Editing a nanobody against an FHA domain-containing protein

The target was an FHA domain-containing protein from a Verrucomicrobiales bacterium, possibly just one domain of it: MRSRMGIQISYQFKGRWKIRQFGDNQVVIGRPNSQSSVDIDLSPDTTVSRLHARIWSDKGQFWVEDLDSRYGTTVNGGKLVGRTKVSNQDTIVIGETTVKVDDLPANE

The starting nanobody, numbered sequentially along its chain, was: QVQLQESGGGLVQAGGSLRLSCVASGRIDSSTIMVWFRQAPGKERKFVAAIDDGYPDYAESVKGRFTISRDNAKNTVHLQMNSLKPEDTAVYYCHSLNYAPWKHYWGKGTQVTVSS

Computed backbone of the complex, before any changes:
């Protein structure tokens, strides 16, 4: 039985927010092609790399890591180098797409 | 802060319809995304539908069957559920996301049971 809350990812690119949920503790984000896969496809945003960033939860703490993307990842306007801790109060920008992370309540 | 109250759940035969409502205690405006999630027994909570201003989005499993709508003047969001299937049986949760500033709230849920 999973003992951790799932991950809610909300993202917006030039218009409207989309919401996704994940039961696993890691979410890979990018713009895939026939040779790569991601958990969240940000294809409308052409500044997003094929494998751009990942977000995961470890012991109740969210992390974000840039995966050596072409145009980078920012957290609260600052360019991300490697990985950092984030909460739902932080704003993540992947390419030009705004991303927010939240806990999903668990069935306990 | 916002409190959310769902209503409209119940027991319905497969193929039937239900309309869920969610009333917010606080103002819903253009910076508020209203969302429905659902949770079946023993399963994780899953996205059903969202509406950002006038722009809805749906999980693939409900497209064409469910319609989300909102009435900001009444602080209310609705989920019209048609062609219901036993797989739609779940507690349905209203969820709001304010993105300026980023804050989120959950309702207590309303049970929907679809019998075959």
């Amino acid at each position: 039985m999973r003992s951790r809350m799932g991950i809610q990812i909300s993202y917006q690119f030039k218009g409207r927010w989309k919401i996704r949920q994940f039961g696993d503790n890691q979410v890979v984000i990018g713009r895939p092609n026939s040779q790569s896969s991601v958990d969240i496809d940000l294809s409308p945003d052409t500044t997003v790399s094929r494998l751009h960033a990942r977000i995961w939860s470890d012991k109740g703490q969210f992390w974000v890591e840039d995966l050596d993307s072409r145009y980078g990842t920012t957290v609260n306007g600052g360019k991300l180098v490697g990985r950092t801790k984030v909460s739902n109060q932080d704003t993540i920008v992947i390419g030009e797409t705004t991303v927010k992370v939240d806990d999903l309540p668990a069935n306990e | 802060q916002v409190q959310l109250q769902e209503s409209g759940g119940g027991l319905v035969q497969a193929g039937g319809s239900l309309r869920l409502s969610c009333v917010a205690s606080g103002r819903i405006d253009s910076s508020t995304i209203m969302v429905w999630f659902r949770q079946a027994p023993g399963k994780e909570r899953k996205f059903v539908a969202a509406i950002d201003d006038g722009y809805p989005d749906y999980a693939e499993s409900v497209k064409g069957r469910f319609t989300i709508s909102r009435d900001n003047a009444k602080n209310t969001v609705h989920l019209q559920m048609n062609s219901l299937k036993p797989e739609d049986t779940a507690v349905y949760y209203c969820h709001s996301l304010n993105y300026a500033p980023w804050k989120h709230y959950w309702g207590k849920g309303t049970q929907v049971t679809v019998s075959s």

Every structure here is a computer model, and every binding outcome is a prediction drawn from those models.

The first mutant was H95Y, in the binder's CDR3 loop, where histidine hydrogen-bonded to target Q8. The edit was a predicted loss for binding. Tyrosine kept that bond, and binder Q39 gained one to target N107, but the framework suffered: F37 and W106 came off target L104, and F47 came off target I19. The larger ring may have nudged these neighbors out of place. The starting sequence remained the working design.

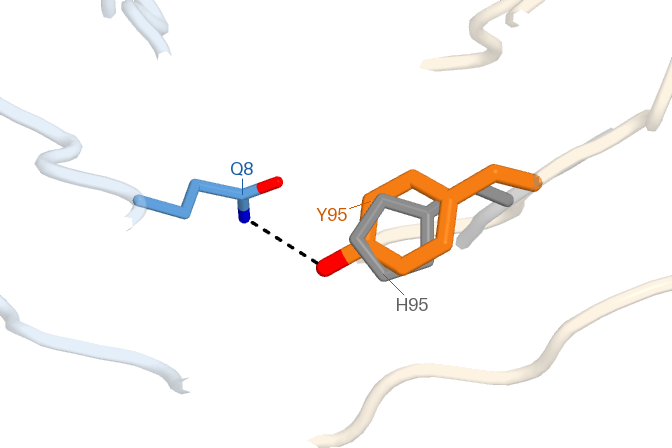
H95Y beside target Q8, with the old side chain in gray, the new one in orange and target residues in blue. These views use one predicted model apiece and draw its polar contacts as dashes; the text goes by what most predictions agree on, which may be fewer bonds.

W102N changed a CDR3 tryptophan that lay against target S10, W17, N88 and K100 and hydrogen-bonded to target D102. When it came to this edit, predicted binding got much worse. The mutant had no reliable placement on the target. Asparagine can form hydrogen bonds, but it probably could not replace the broad surface of the indole ring.

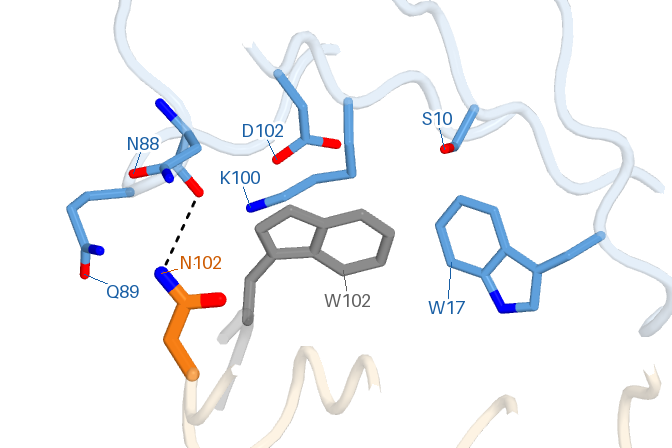
W102N with target S10, W17, N88, Q89, K100 and D102.

D52F replaced a CDR2 aspartate that touched target R16 and W17 and hydrogen-bonded to the W17 backbone. This variant's affinity was estimated to be higher than that of the working design. Phenylalanine rested against target G15 and W17, and the whole binder shifted. Binder F37 moved from target L104 to P105, binder R45 and F47 made new contacts with target Q21, and binder H95 and L97 let go of target Q8 and I19. An aromatic ring likely suited the surface by W17 better than a charge did, though the shift may also have contributed. D52F joined the working design.

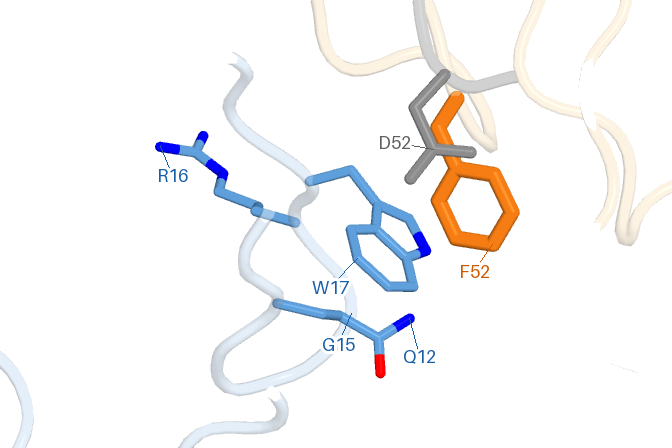
D52F with target Q12, G15, R16 and W17.

G54E added a side chain at a CDR2 glycine that had no steady contact with the target. The edit severely compromised predicted affinity. Glutamate found no lasting partner either. Binder L97 and W102 gained some packing, but F37 and F47 lost theirs on target P105 and Q21, and binder D57 lost its hydrogen bond to the target I19 backbone. Glycine allows backbone angles that other residues resist, so the loop may have needed it to hold its shape.

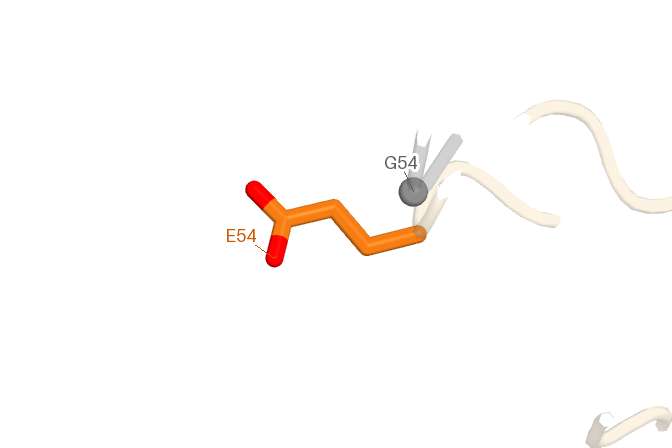
G54E, with no target residue near enough to be drawn.

Next door in CDR2, Y55D swapped out a tyrosine that leaned on target R16. It was a heavy loss for predicted binding, and the modeled complex became uncertain. Aspartate might look like a natural partner for arginine, but it is short, and the tyrosine's flat ring probably supplied packing that a charge could not replace.

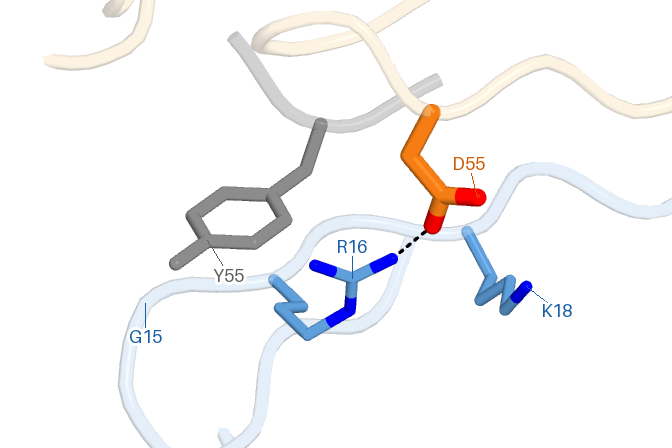
Y55D with target G15, R16 and K18.

P101T altered a CDR3 proline with no consistent target contact. With this edit, modeled binding got far worse, and no convincing arrangement of the pair emerged. Contacts do not explain the result. One possibility is that the rigid proline helped position its neighbor, binder W102.

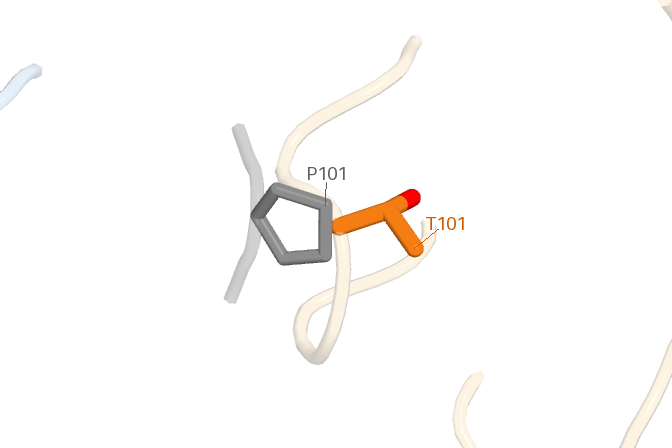
P101T laid onto the working design's pose, with no target residue close enough to show.

I33V trimmed a CDR1 isoleucine that sat against target W17. The variant's affinity was estimated to be far below the working design's, and its position on the target was unresolved. Valine is only one carbon smaller, which suggests that the fit against W17 depended on shape as well as hydrophobicity.

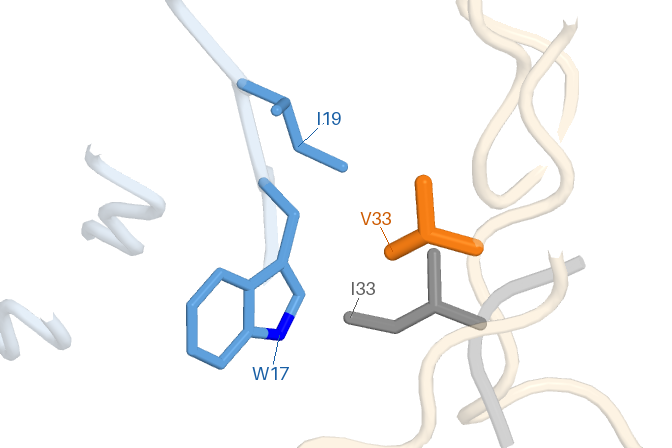
I33V with target W17 and I19.

F52V exchanged the CDR2 phenylalanine on target G15 and W17 for a smaller hydrophobic residue. The edit sharply reduced predicted affinity, leaving no trustworthy model of the complex. Being nonpolar was apparently not enough here, and valine probably lacked the reach and flat face of the ring.

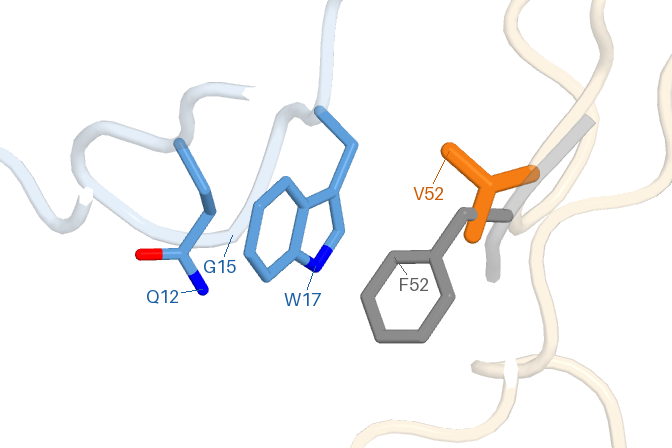
F52V with target Q12, G15 and W17.

I33F put an aromatic ring in place of the CDR1 isoleucine that touched target W17. It was a large predicted loss for binding, with no dependable docking of the nanobody. Since both a smaller and a larger side chain fared badly, the space beside W17 seemed closely matched to isoleucine.

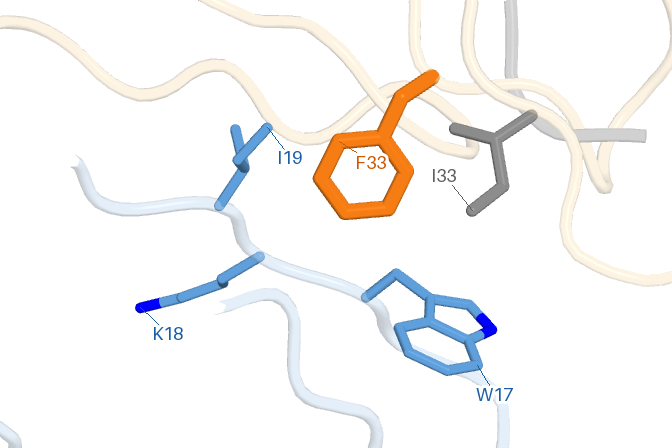
I33F with target W17, K18 and I19.

D57M changed a CDR2 aspartate that, in the working design, packed against target K18, hydrogen-bonded to the target I19 backbone and formed a salt bridge with target R20. Here, predicted binding got much worse, and the binder's placement was left in doubt. Methionine has no charge and accepts hydrogen bonds poorly, so it likely could not serve this basic stretch of the target.

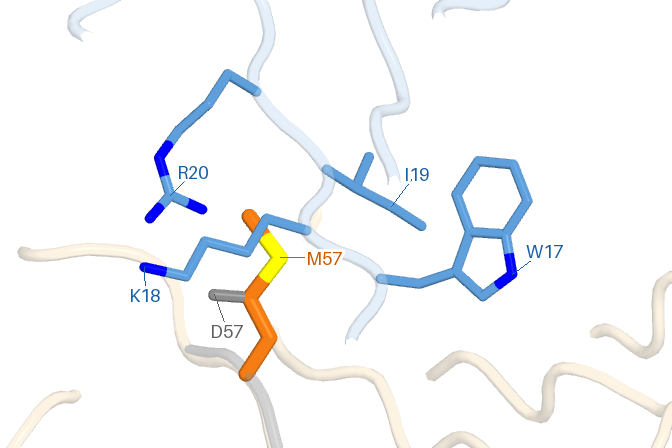
D57M laid onto the working design's pose, with target W17, K18, I19 and R20.

Y99T shortened a CDR3 tyrosine that by then hydrogen-bonded to target S10 and lay against target S10, W17 and K100. The variant's affinity was estimated to exceed that of the working design. Threonine kept only the W17 contact, but binder W102 regained its packing on target S10 and W17 and added a backbone hydrogen bond with target Q89. The tyrosine and tryptophan may have been competing for the same patch, with the smaller residue leaving it to the tryptophan. Y99T was carried forward alongside D52F.

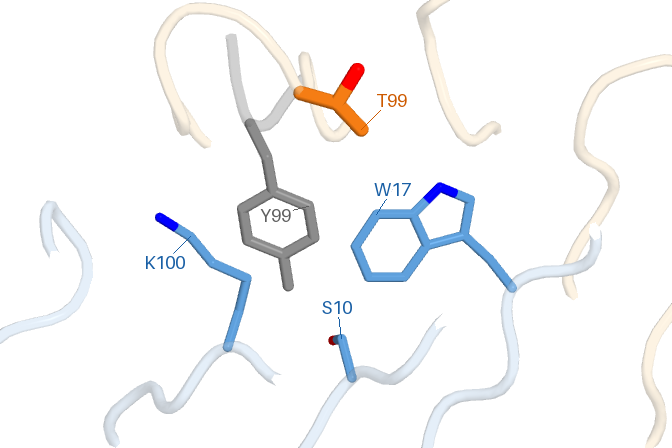
Y99T with target S10, W17 and K100.

D53N neutralized a CDR2 aspartate that made no persistent contact with the target. The edit boosted predicted affinity. Asparagine only grazed target G15, so the contacts offer little explanation. Removing the charge may have eased burial near the interface or favored a useful loop shape. D53N also entered the working design.

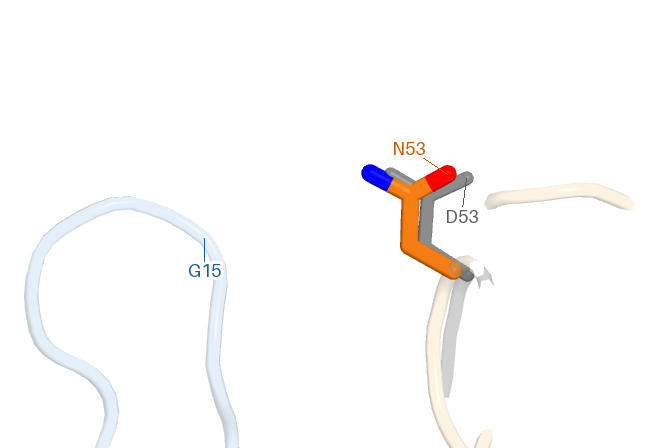
D53N beside target G15.

F52D restored the original aspartate in place of the phenylalanine on target G15 and W17, now with Y99T and D53N present. It was a major loss for predicted binding. Aspartate touched W17 and recovered the hydrogen bond to its backbone, but no longer reached G15. Binder F37 slid from target P105 back to L104, and the hydrogen bonds from binder Q39 to target N107 and from binder D57 to target I19 disappeared. Taken with F52V, this suggested that the ring helped seat the entire binder.

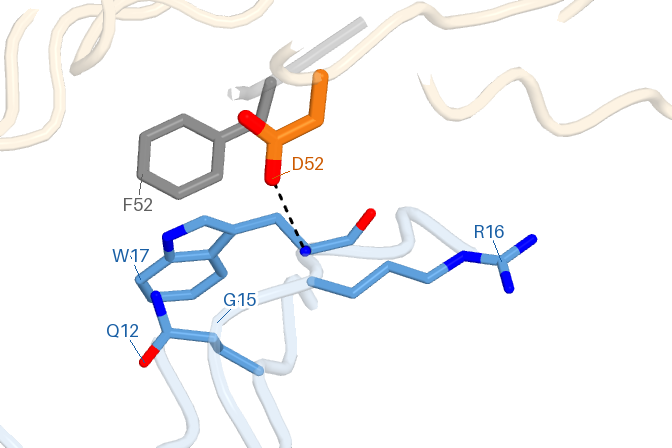
F52D with target Q12, G15, R16 and W17.

D57P placed a proline where the CDR2 aspartate engaged target K18, I19 and R20. With this edit, expected binding got far worse, and the models gave no credible bound position. Like methionine, proline could not pair with R20 or supply the aspartate's hydrogen bond, and its ring may also have strained the binder's backbone.

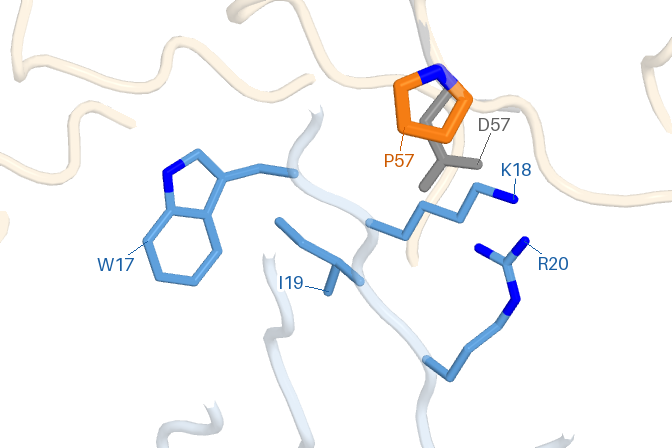
D57P laid onto the working design's pose, with target W17, K18, I19 and R20.

H104F replaced a CDR3 histidine that both rested on and hydrogen-bonded to target D102. The variant's affinity was estimated to be much lower than the working design's, and how it would sit on the target was unclear. Phenylalanine kept a ring but lacked histidine's nitrogens, which likely left the target's carboxylate facing a nonpolar surface.

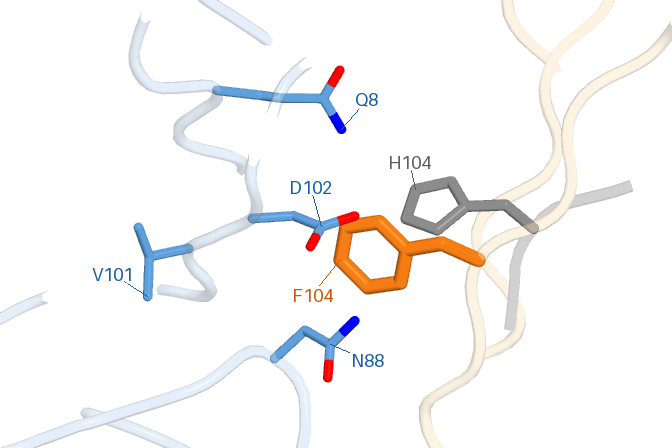
H104F with target Q8, N88, V101 and D102.

D57Y introduced a tyrosine at the CDR2 aspartate that contacted target K18, the I19 backbone and R20. The edit badly compromised predicted affinity, and no well-supported complex was found. Tyrosine can hydrogen-bond and can stack on arginine, but it is bulky and neutral. Methionine, proline and tyrosine all removed the short carboxylate, making that the simplest shared explanation.

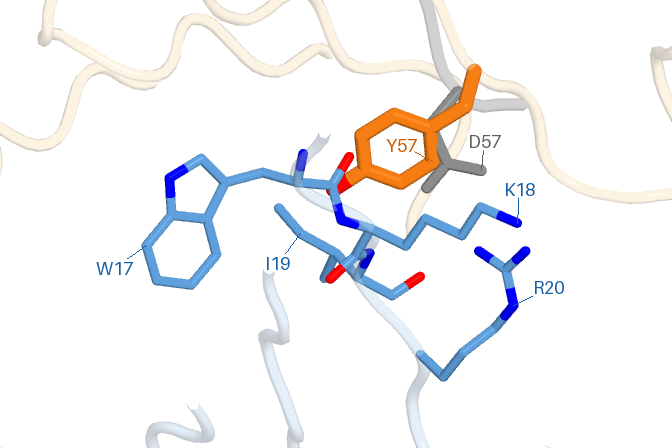
D57Y laid onto the working design's pose, with target W17, K18, I19 and R20.

The best design overall was D52F+D53N+Y99T. It had a confidently modeled interface and was predicted to bind far better than the starting nanobody. Its sequence was: QVQLQESGGGLVQAGGSLRLSCVASGRIDSSTIMVWFRQAPGKERKFVAAIFNGYPDYAESVKGRFTISRDNAKNTVHLQMNSLKPEDTAVYYCHSLNTAPWKHYWGKGTQVTVSS

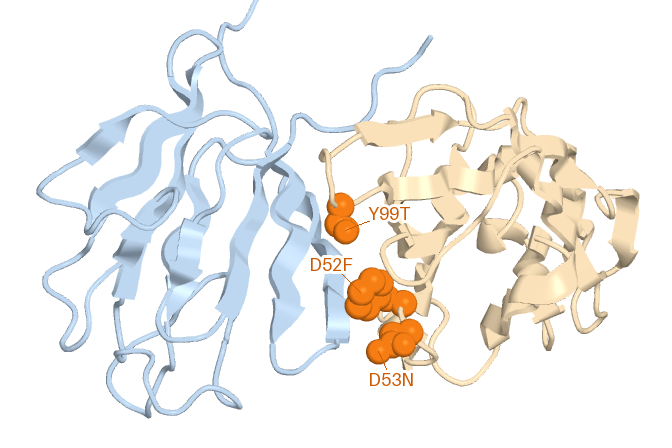
The final complex, with the target in pale blue, the binder in pale orange and the side chains changed from the start as orange spheres.

The predictions favored a binder that surrounded target W17 with well-fitted side chains: isoleucine at binder position 33, a phenylalanine ring at 52, and a compact threonine at 99 that left room for tryptophan at 102. They also favored tyrosine at binder 55 against target R16, aspartate at 57 for target R20 and the I19 backbone, and a hydrogen-bonding histidine at 104 for target D102. The binder's framework completed the interface, with F47 on target I19 and Q21 and with F37, R45 and W106 on target P105, though these positions were never edited.

Residues with little or no contact mattered too, as the models preferred asparagine at binder 53, glycine at 54 and proline at 101. They argued against resizing binder 33, shrinking the aromatics at 52, 55 or 102, putting tyrosine at 95, and removing the charge at 57 or the polar ring at 104.